# A two-helix minibinder on a bacterial helix-turn-helix protein: worked problems

The target is a helix-turn-helix domain protein from Bacteria. Proteins of this family typically bind DNA.

Target sequence: MVTLFLTKTLLKIIIMALDLTKKLDKIFHERTRLGVMSILMASHDEISFSELAKKLELTRGNLSVHLKVLEDSGYIKSRKEFVNRKPHTTYYVTETGKKAFEEYLKLLEQIIKNANL

The binder is a 66-residue minibinder that meets the target with two helices.

Starting design: SKIEMIEAAMREVRSRLRGAKRRLKALRESGEKDYKAIDDTEEDIAEYYAMLYLLARLKRKEEAAQ

Backbone model:
């Protein structure tokens, strides 16, 4: 009960706060991209396109759109390699992306504190 | 303790993540697809990963304070 309430309420408050402040990074203001960044930031290693799609349960087309937005923003990079003579793409968060995501999380924490949560 | 509470919350979020994946599979395998429910469940899954990251970050901060 508490855990479900915290999960849904916290994310709802974060989303509402993003609508109220213009300082929050719009690249992260999308639930799927927030999930992608969270998975990549939690990992010490690069993560493949296929593993991201599997974890998020997304179609390849849907995931590809979000990865392109993050990559065009400079927050993630791809690396192409060959596994069993087949192209294999992996992703990692850049130093710029790490700094931007940390600042985003700090703003969210401030908003939550100000909302007495 | 606060760390035990955070760990319990993480366990619950992981449990709900597994449930959301099961529900998404069922929704996709239905003969009559509910595309709104599919989209909502996909977004829930992404939010659960974000929540796990936030809880892990909070746990690290609490550990550093002890």
């Amino acid at each position: 009960m508490v855990t479900l309430f915290l999960t849904k309420t916290l994310l709802k408050i974060i989303i509402m706060a993003l609508d109220l402040t213009k300082k929050l990074d719009k690249i992260f203001h999308e639930r799927t991209r927030l999930g992608v960044m969270s998975i990549l930031m939690a990992s010490h290693d690069e993560i493949s396109f296929s593993e991201l799609a599997k974890k998020l349960e997304l179609t390849r087309g849907n995931l590809s759109v979000h990865l392109k937005v993050l990559e065009d923003s400079g927050y993630i990079k791809s690396r192409k390699e060959f596994v069993n003579r087949k192209p294999h793409t992996t992703y990692y968060v850049t130093e710029t992306g790490k700094k931007a995501f940390e600042e985003y999380l700090k703003l969210l924490e401030q908003i939550i504190k100000n909302a007495n949560l | 303790s606060k760390i035990e509470m955070i760990e319990a919350a993480m366990r619950e979020v992981r449990s709900r993540l597994r449930g959301a994946k099961r529900r998404l599979k069922a929704l996709r395998e239905s003969g009559e697809k509910d595309y709104k429910a599919i989209d909502d469940t996909e977004e829930d899954i992404a939010e659960y990963y974000a929540m796990l990251y936030l809880l892990a970050r909070l746990k690290r901060k609490e550990e550093a304070a002890q």

The site combines greasy and charged surface. Target residues Leu34, Ile39, Met41, Leu56, Phe101 and Leu105 offer hydrophobic contacts. Around them lie Arg31, Lys55, Glu57, Glu102 and Glu109, with Glu30 near Arg31. Binder helix 1 lies by the loop holding Glu57, and helix 2 crosses the rest of the site.

Every structure and every binding effect described here is computed; none has been measured. Each mutant is compared with the baseline, the best design so far, which changes only when a mutant is predicted to beat it.

## Helix 1, from the Glu57 loop outward

Does the R28K + K61D mutant bind the target better or worse than the baseline? Far worse, by prediction, so the baseline stays. In the baseline, binder Arg28 hydrogen-bonds to the backbone of target Glu57 and forms a salt bridge with its side chain, while Lys61, late in helix 2, pairs with target Glu109. With both substitutions, the model finds no dependable placement for either new residue. K61D reverses a charge that faces Glu109, a plausible source of harm, but the pair cannot show how much each substitution contributes.

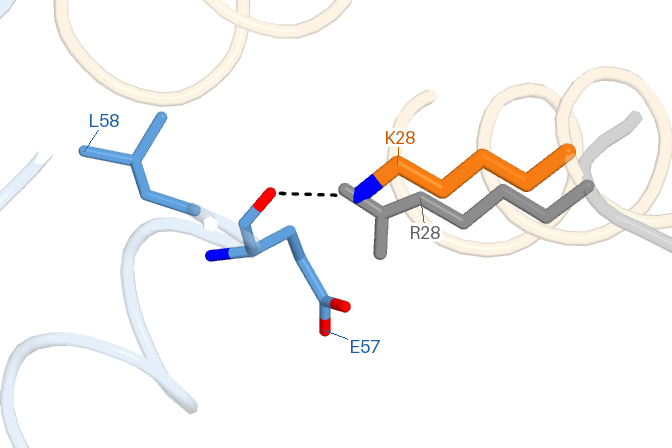
Close-up of R28K, with the old side chain in gray, the new one in orange, and target residues Glu57 and Leu58 in blue. Dashes in these pictures mark polar contacts in a single prediction; the text goes by what most predictions agree on, which may be fewer bonds.

Does A9I + R16I improve complementarity at the interface? No, predicted binding worsens, and the baseline is kept. Neither original residue, both on helix 1, has a lasting contact with the target. Ile16 now rests against target Leu4, and Ile9 only grazes Thr7. The added greasy contact does not explain the loss, and the two substitutions are not separated.

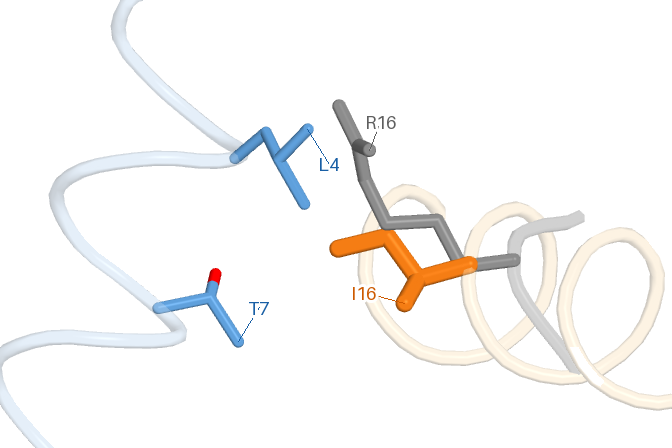
Close-up of R16I, with target residues Leu4 and Thr7.

Can you tell whether R28K alone improves or worsens binding? It is predicted to worsen it, by a large margin, and the baseline holds. Lys28 keeps the hydrogen bond to the backbone of target Glu57 but loses the salt bridge with its side chain. Both residues are positively charged, so charge alone is not enough here; perhaps arginine's larger, flatter group suits the spot better.

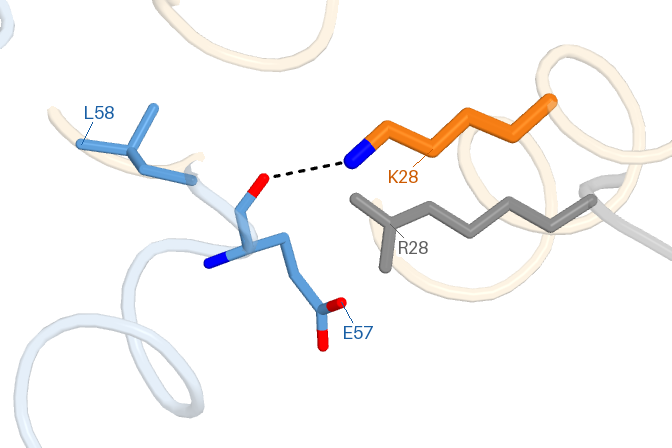
Close-up of R28K as a single substitution, with target residues Glu57 and Leu58.

## Helix 2, from Arg31 to the greasy pocket

How does binding shift, if at all, with the E43F mutant? The prediction is a large downward shift, and the baseline stands. Binder Glu43 packs against target Arg31 and pairs with its charge, though it also sits near the like-charged Glu30. Phe43 has no reliable modelled position. A likely reason is that an uncharged aromatic ring gives up the pairing with Arg31.

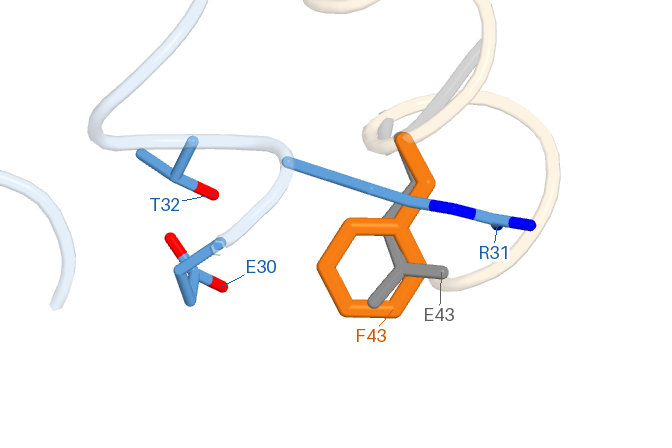
Close-up of E43F, with target residues Glu30, Arg31 and Thr32.

Imagine a binder that differs from the baseline only by Y53N. How would its affinity compare? Far lower, according to the model, so the substitution is dropped. Tyr53 sits in the middle of helix 2 and packs against target Ser38, Met41, Ala42, Phe101 and Leu105. Asn53 has no trustworthy placement. It is smaller, more polar and not aromatic, so it probably cannot fill this largely greasy pocket.

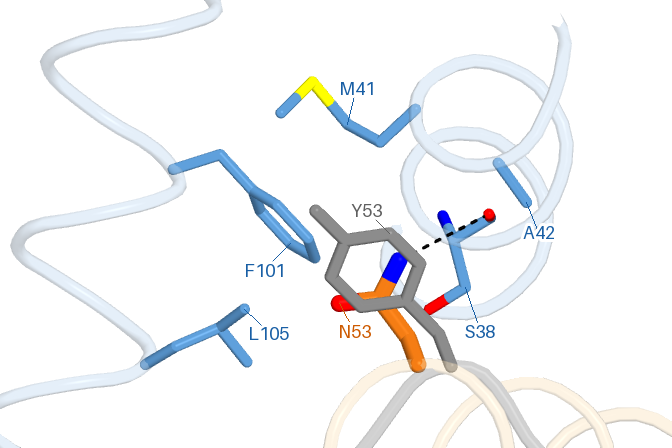
Close-up of Y53N, with target residues Ser38, Met41, Ala42, Phe101 and Leu105.

Does the E47L + Y53S mutant bind better or worse than the baseline? Much worse, by prediction, and the baseline is unchanged. Glu47 packs against target Arg31 and forms a salt bridge with it; Tyr53 fills the pocket just described. Neither Leu47 nor Ser53 is placed with confidence. Losing a charge partner and an aromatic ring together is a plausible cause, but their shares cannot be divided.

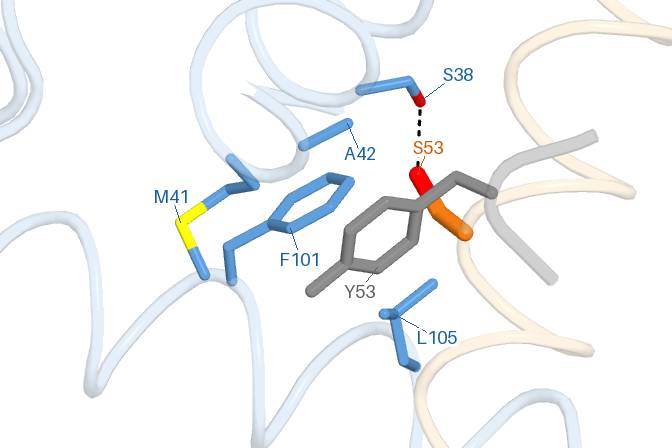
Close-up of Y53S, with target residues Ser38, Met41, Ala42, Phe101 and Leu105.

Does A46V improve the fit of helix 2 against the target? No, predicted binding falls sharply, and the baseline remains. Ala46 lies close to target Arg31, Thr32, Gly35 and Leu56, with only light contact. Val46 has no confident modelled position. Valine is bulkier, and the likeliest reading is that this close approach has little room for it.

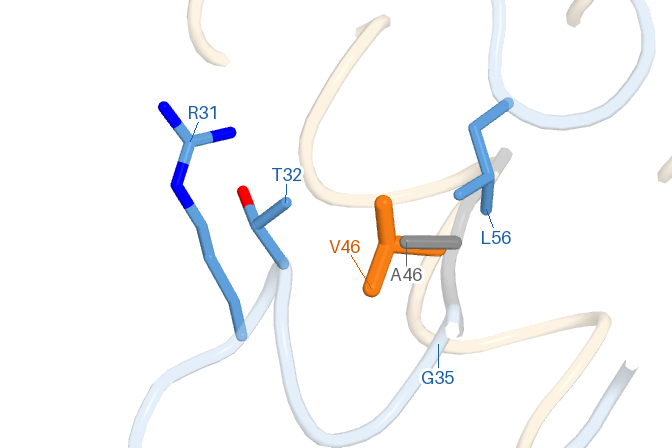
Close-up of A46V, with target residues Arg31, Thr32, Gly35 and Leu56.

## Helix 1 again: positions 16 and 21

Does R16N improve or worsen binding? It is predicted to improve it, and the mutant becomes the new baseline. Arg16 makes no lasting contact with the target, and neither does Asn16. The contacts therefore leave the gain unexplained.

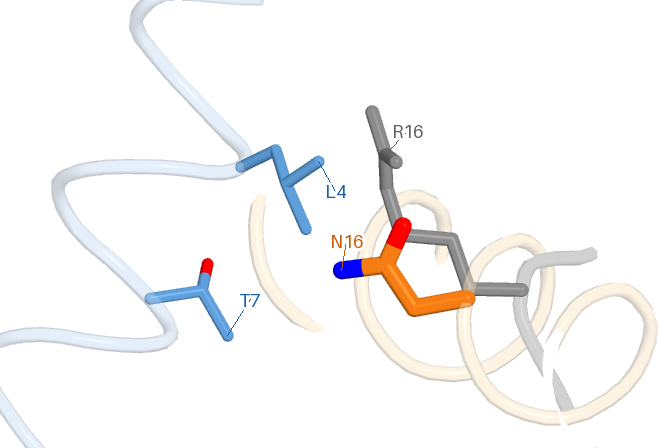
Close-up of R16N, with target residues Leu4 and Thr7.

How does binding shift with K21V? Far downward, in the model's estimate, so the R16N baseline is retained. Lys21 hydrogen-bonds to the backbone of target Lys55 and both packs against and pairs with Glu57. Val21 keeps only the packing. Binder Tyr49, on helix 2, also loses its hydrogen bond to the backbone of Lys55. Valine has neither charge nor a polar group in its side chain, which fits the loss of both polar contacts at position 21.

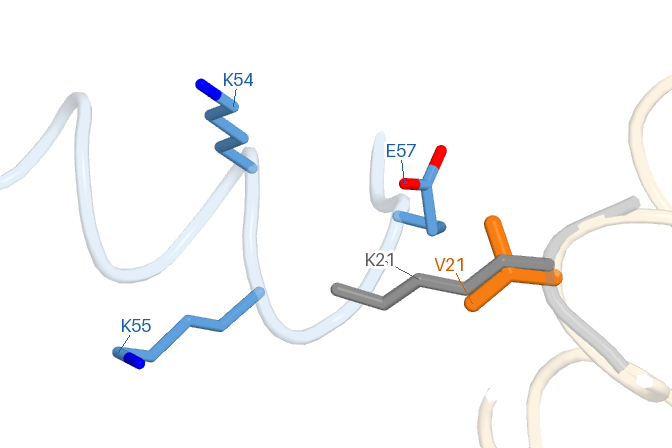
Close-up of K21V, with target residues Lys54, Lys55 and Glu57.

## Helix 2, from Leu58 to Ile112

Picture a binder that differs from the baseline only by E42L. How would its affinity compare? It is predicted to be roughly unchanged, and the substitution is not carried forward. Glu42, near the start of helix 2, packs against target Leu58; Leu42 packs against Glu57 instead. Binder Glu43 is also no longer modelled close to the like-charged Glu30. One modest contact replaces another, consistent with a neutral result.

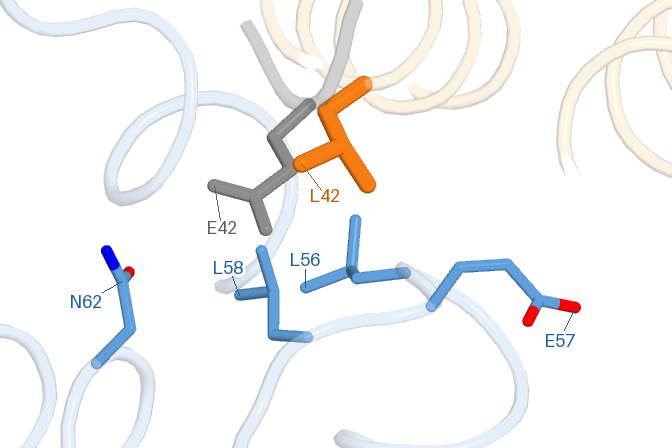
Close-up of E42L, with target residues Leu56, Glu57, Leu58 and Asn62.

Is the A46G + L54F mutant a better or worse binder than the baseline? Better, by prediction, and both substitutions join the baseline. Gly46 still lies lightly against target Arg31, Gly35 and Leu56. At position 54, leucine's packing on Leu105 gives way to phenylalanine's packing on Glu109 and Ile112. Binder Asp44 also gains a salt bridge with Arg31. The larger aromatic ring may help by covering more surface, but the substitutions arrive together and neither can claim the gain.

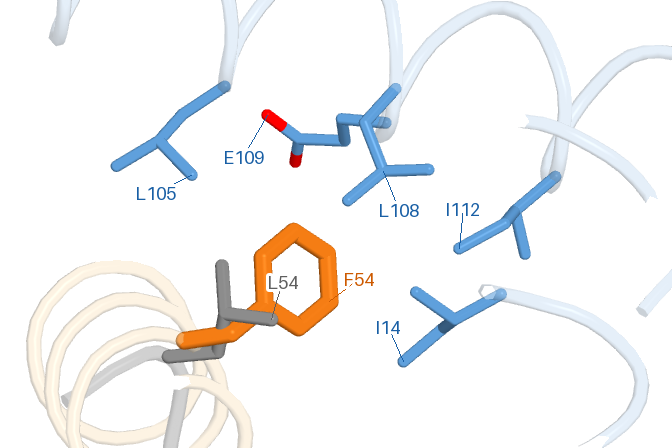
Close-up of L54F, with target residues Ile14, Leu105, Leu108, Glu109 and Ile112.

Does E47D improve complementarity with the target? No, binding is predicted to be far worse, and the baseline stays. Asp47 still packs against target Arg31 and keeps the salt bridge, but Glu47's contact with Leu11 is gone. Aspartate has the same charge on a shorter side chain, so reach probably matters here. Binder Arg28 regains a salt bridge with Glu57, yet the prediction remains poor.

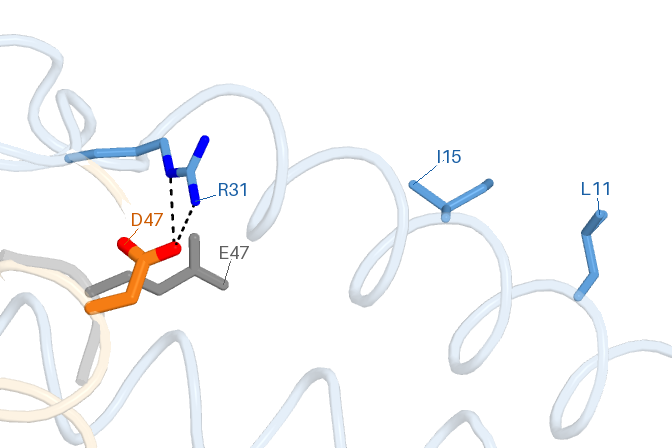
Close-up of E47D, with target residues Leu11, Ile15 and Arg31.

## Around Arg31, Lys55 and Glu57

Can you say whether E43F + Y49R improves or worsens binding? It worsens it greatly, by prediction, and the baseline holds. Glu43 again pairs with target Arg31. Tyr49 packs against Ile39, Lys55 and Leu56 and hydrogen-bonds to the backbone of Lys55. Neither replacement has a reliable position. E43F was also predicted to be harmful alone; Y49R brings positive charge beside Lys55, which may add to the problem, though its own effect is not isolated.

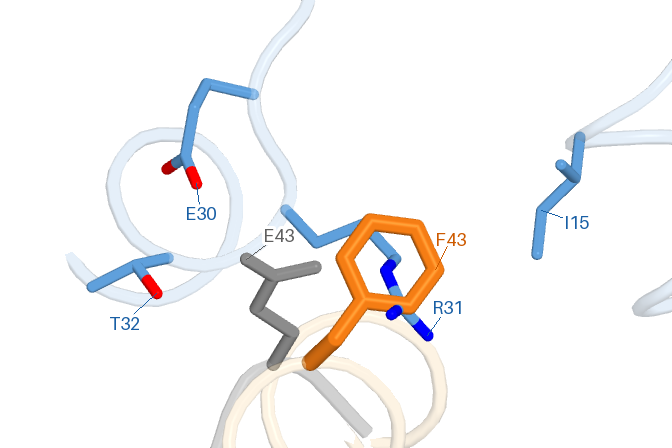
Close-up of E43F, the variant laid onto the earlier design's pose, with target residues Ile15, Glu30, Arg31 and Thr32.

How does binding shift with E43Q? Upward, the model predicts, and the mutant becomes the baseline. Gln43 still packs against target Arg31 but gives up the salt bridge. It also removes the negative charge near Glu30, and easing that repulsion is a reasonable explanation. A contact between binder Glu12 and target Thr3 disappears as well.

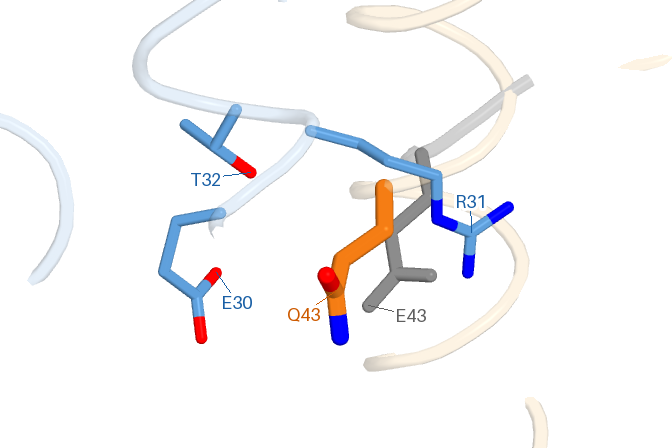
Close-up of E43Q, with target residues Glu30, Arg31 and Thr32.

Suppose D40S is the only difference from the baseline. How would affinity compare? About equal, by prediction, and the baseline is kept. Asp40, at the start of helix 2, forms a salt bridge with target Arg31, whereas Ser40 only brushes it. Arg31 has other acidic partners on the binder, Asp44 and Glu47, which may be why this one seems dispensable.

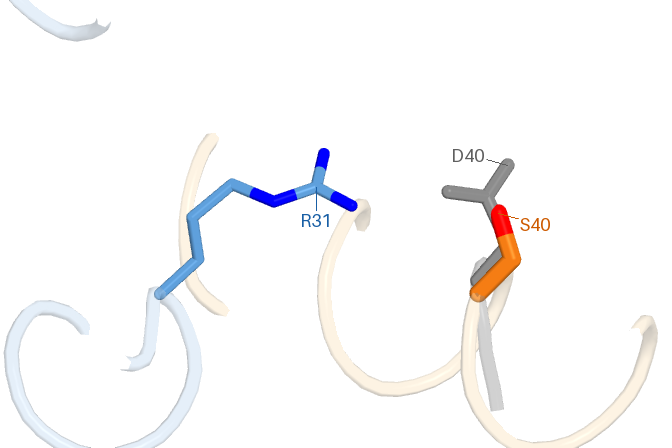
Close-up of D40S, with target residue Arg31.

Does the E12W + Q43L mutant bind better or worse than the baseline? Far worse, by prediction, so neither substitution is kept. Position 12 lacks a lasting target contact before and after. Leu43 still packs against Arg31, but Asp40 loses its salt bridge with Arg31, and Glu42 its hydrogen bond to target Asn62. Binder Arg28 gains a salt bridge with Glu57. Leucine's lack of polarity may suit this charged area poorly, but Trp12 could equally be responsible.

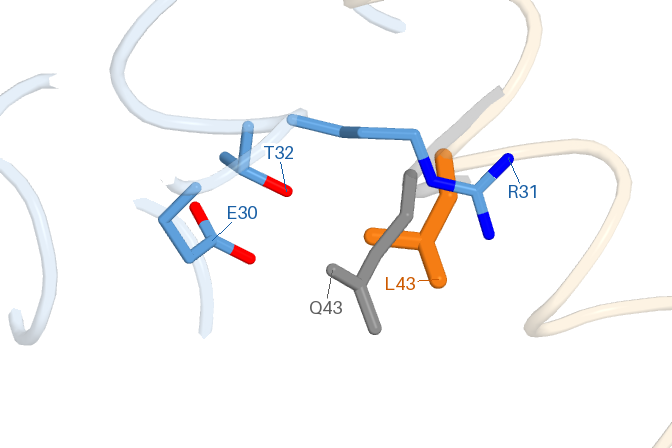
Close-up of Q43L, with target residues Glu30, Arg31 and Thr32.

Does K21E improve the match to the target? No, predicted binding drops steeply, and the baseline stands. Lys21's hydrogen bond and salt bridge vanish, leaving Glu21 near the like-charged Glu57. Tyr49 loses its hydrogen bond to the backbone of Lys55 and its packing on Leu56. New polar contacts, from Arg28 to Glu57 and Gln43 to Arg31, do not rescue the prediction. Repulsion between the two glutamates is the likely cause.

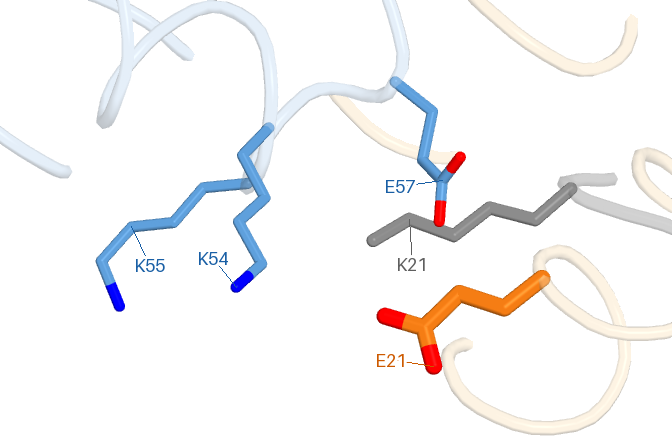
Close-up of K21E, with target residues Lys54, Lys55 and Glu57.

## The resulting complex

Final design: SKIEMIEAAMREVRSNLRGAKRRLKALRESGEKDYKAIDDTEQDIGEYYAMLYFLARLKRKEEAAQ

The best design carries R16N, E43Q, A46G and L54F, and is predicted to bind far better than the start.

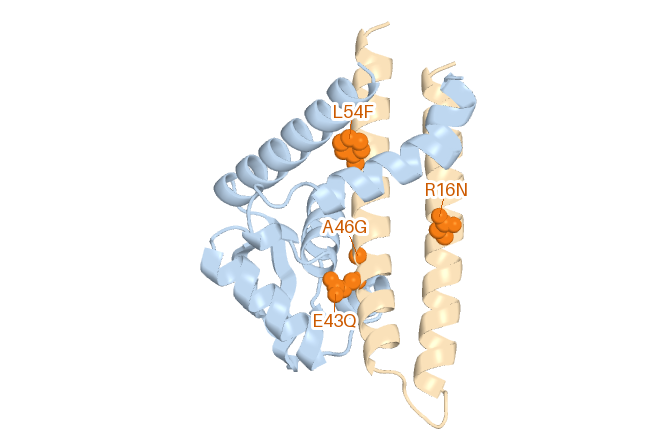
The whole final complex, with the target in pale blue, the binder in pale orange, and side chains that differ from the start as orange spheres.

## What this target wants from a binder

At the Glu57 loop, the predictions favor lysine at position 21: both a neutral and an acidic replacement fare far worse. They favor arginine over lysine at 28, although its salt bridge with Glu57 comes and goes between models, so that contact cannot be the whole story.

Facing Arg31, they favor glutamate at 47, where even the shorter aspartate does badly. Position 43 seems to want a polar, uncharged glutamine; phenylalanine looks poor, and leucine remains uncertain because it was tried only alongside E12W. Positions 40 and 42 tolerate the single changes tried.

In the pocket lined by Met41, Phe101 and Leu105, the predictions favor tyrosine at 53 over small polar residues. Tyr49 makes extensive contacts, but its importance is untested in isolation. Position 46 should stay small, with valine avoided. Phenylalanine at 54 is promising beside Ile112, though its benefit is not separated from that of Gly46. Asparagine suits 16 for reasons the contacts do not reveal.

Above all, the predictions advise against placing acidic groups by Glu57 or giving up the large aromatic side chain at 53.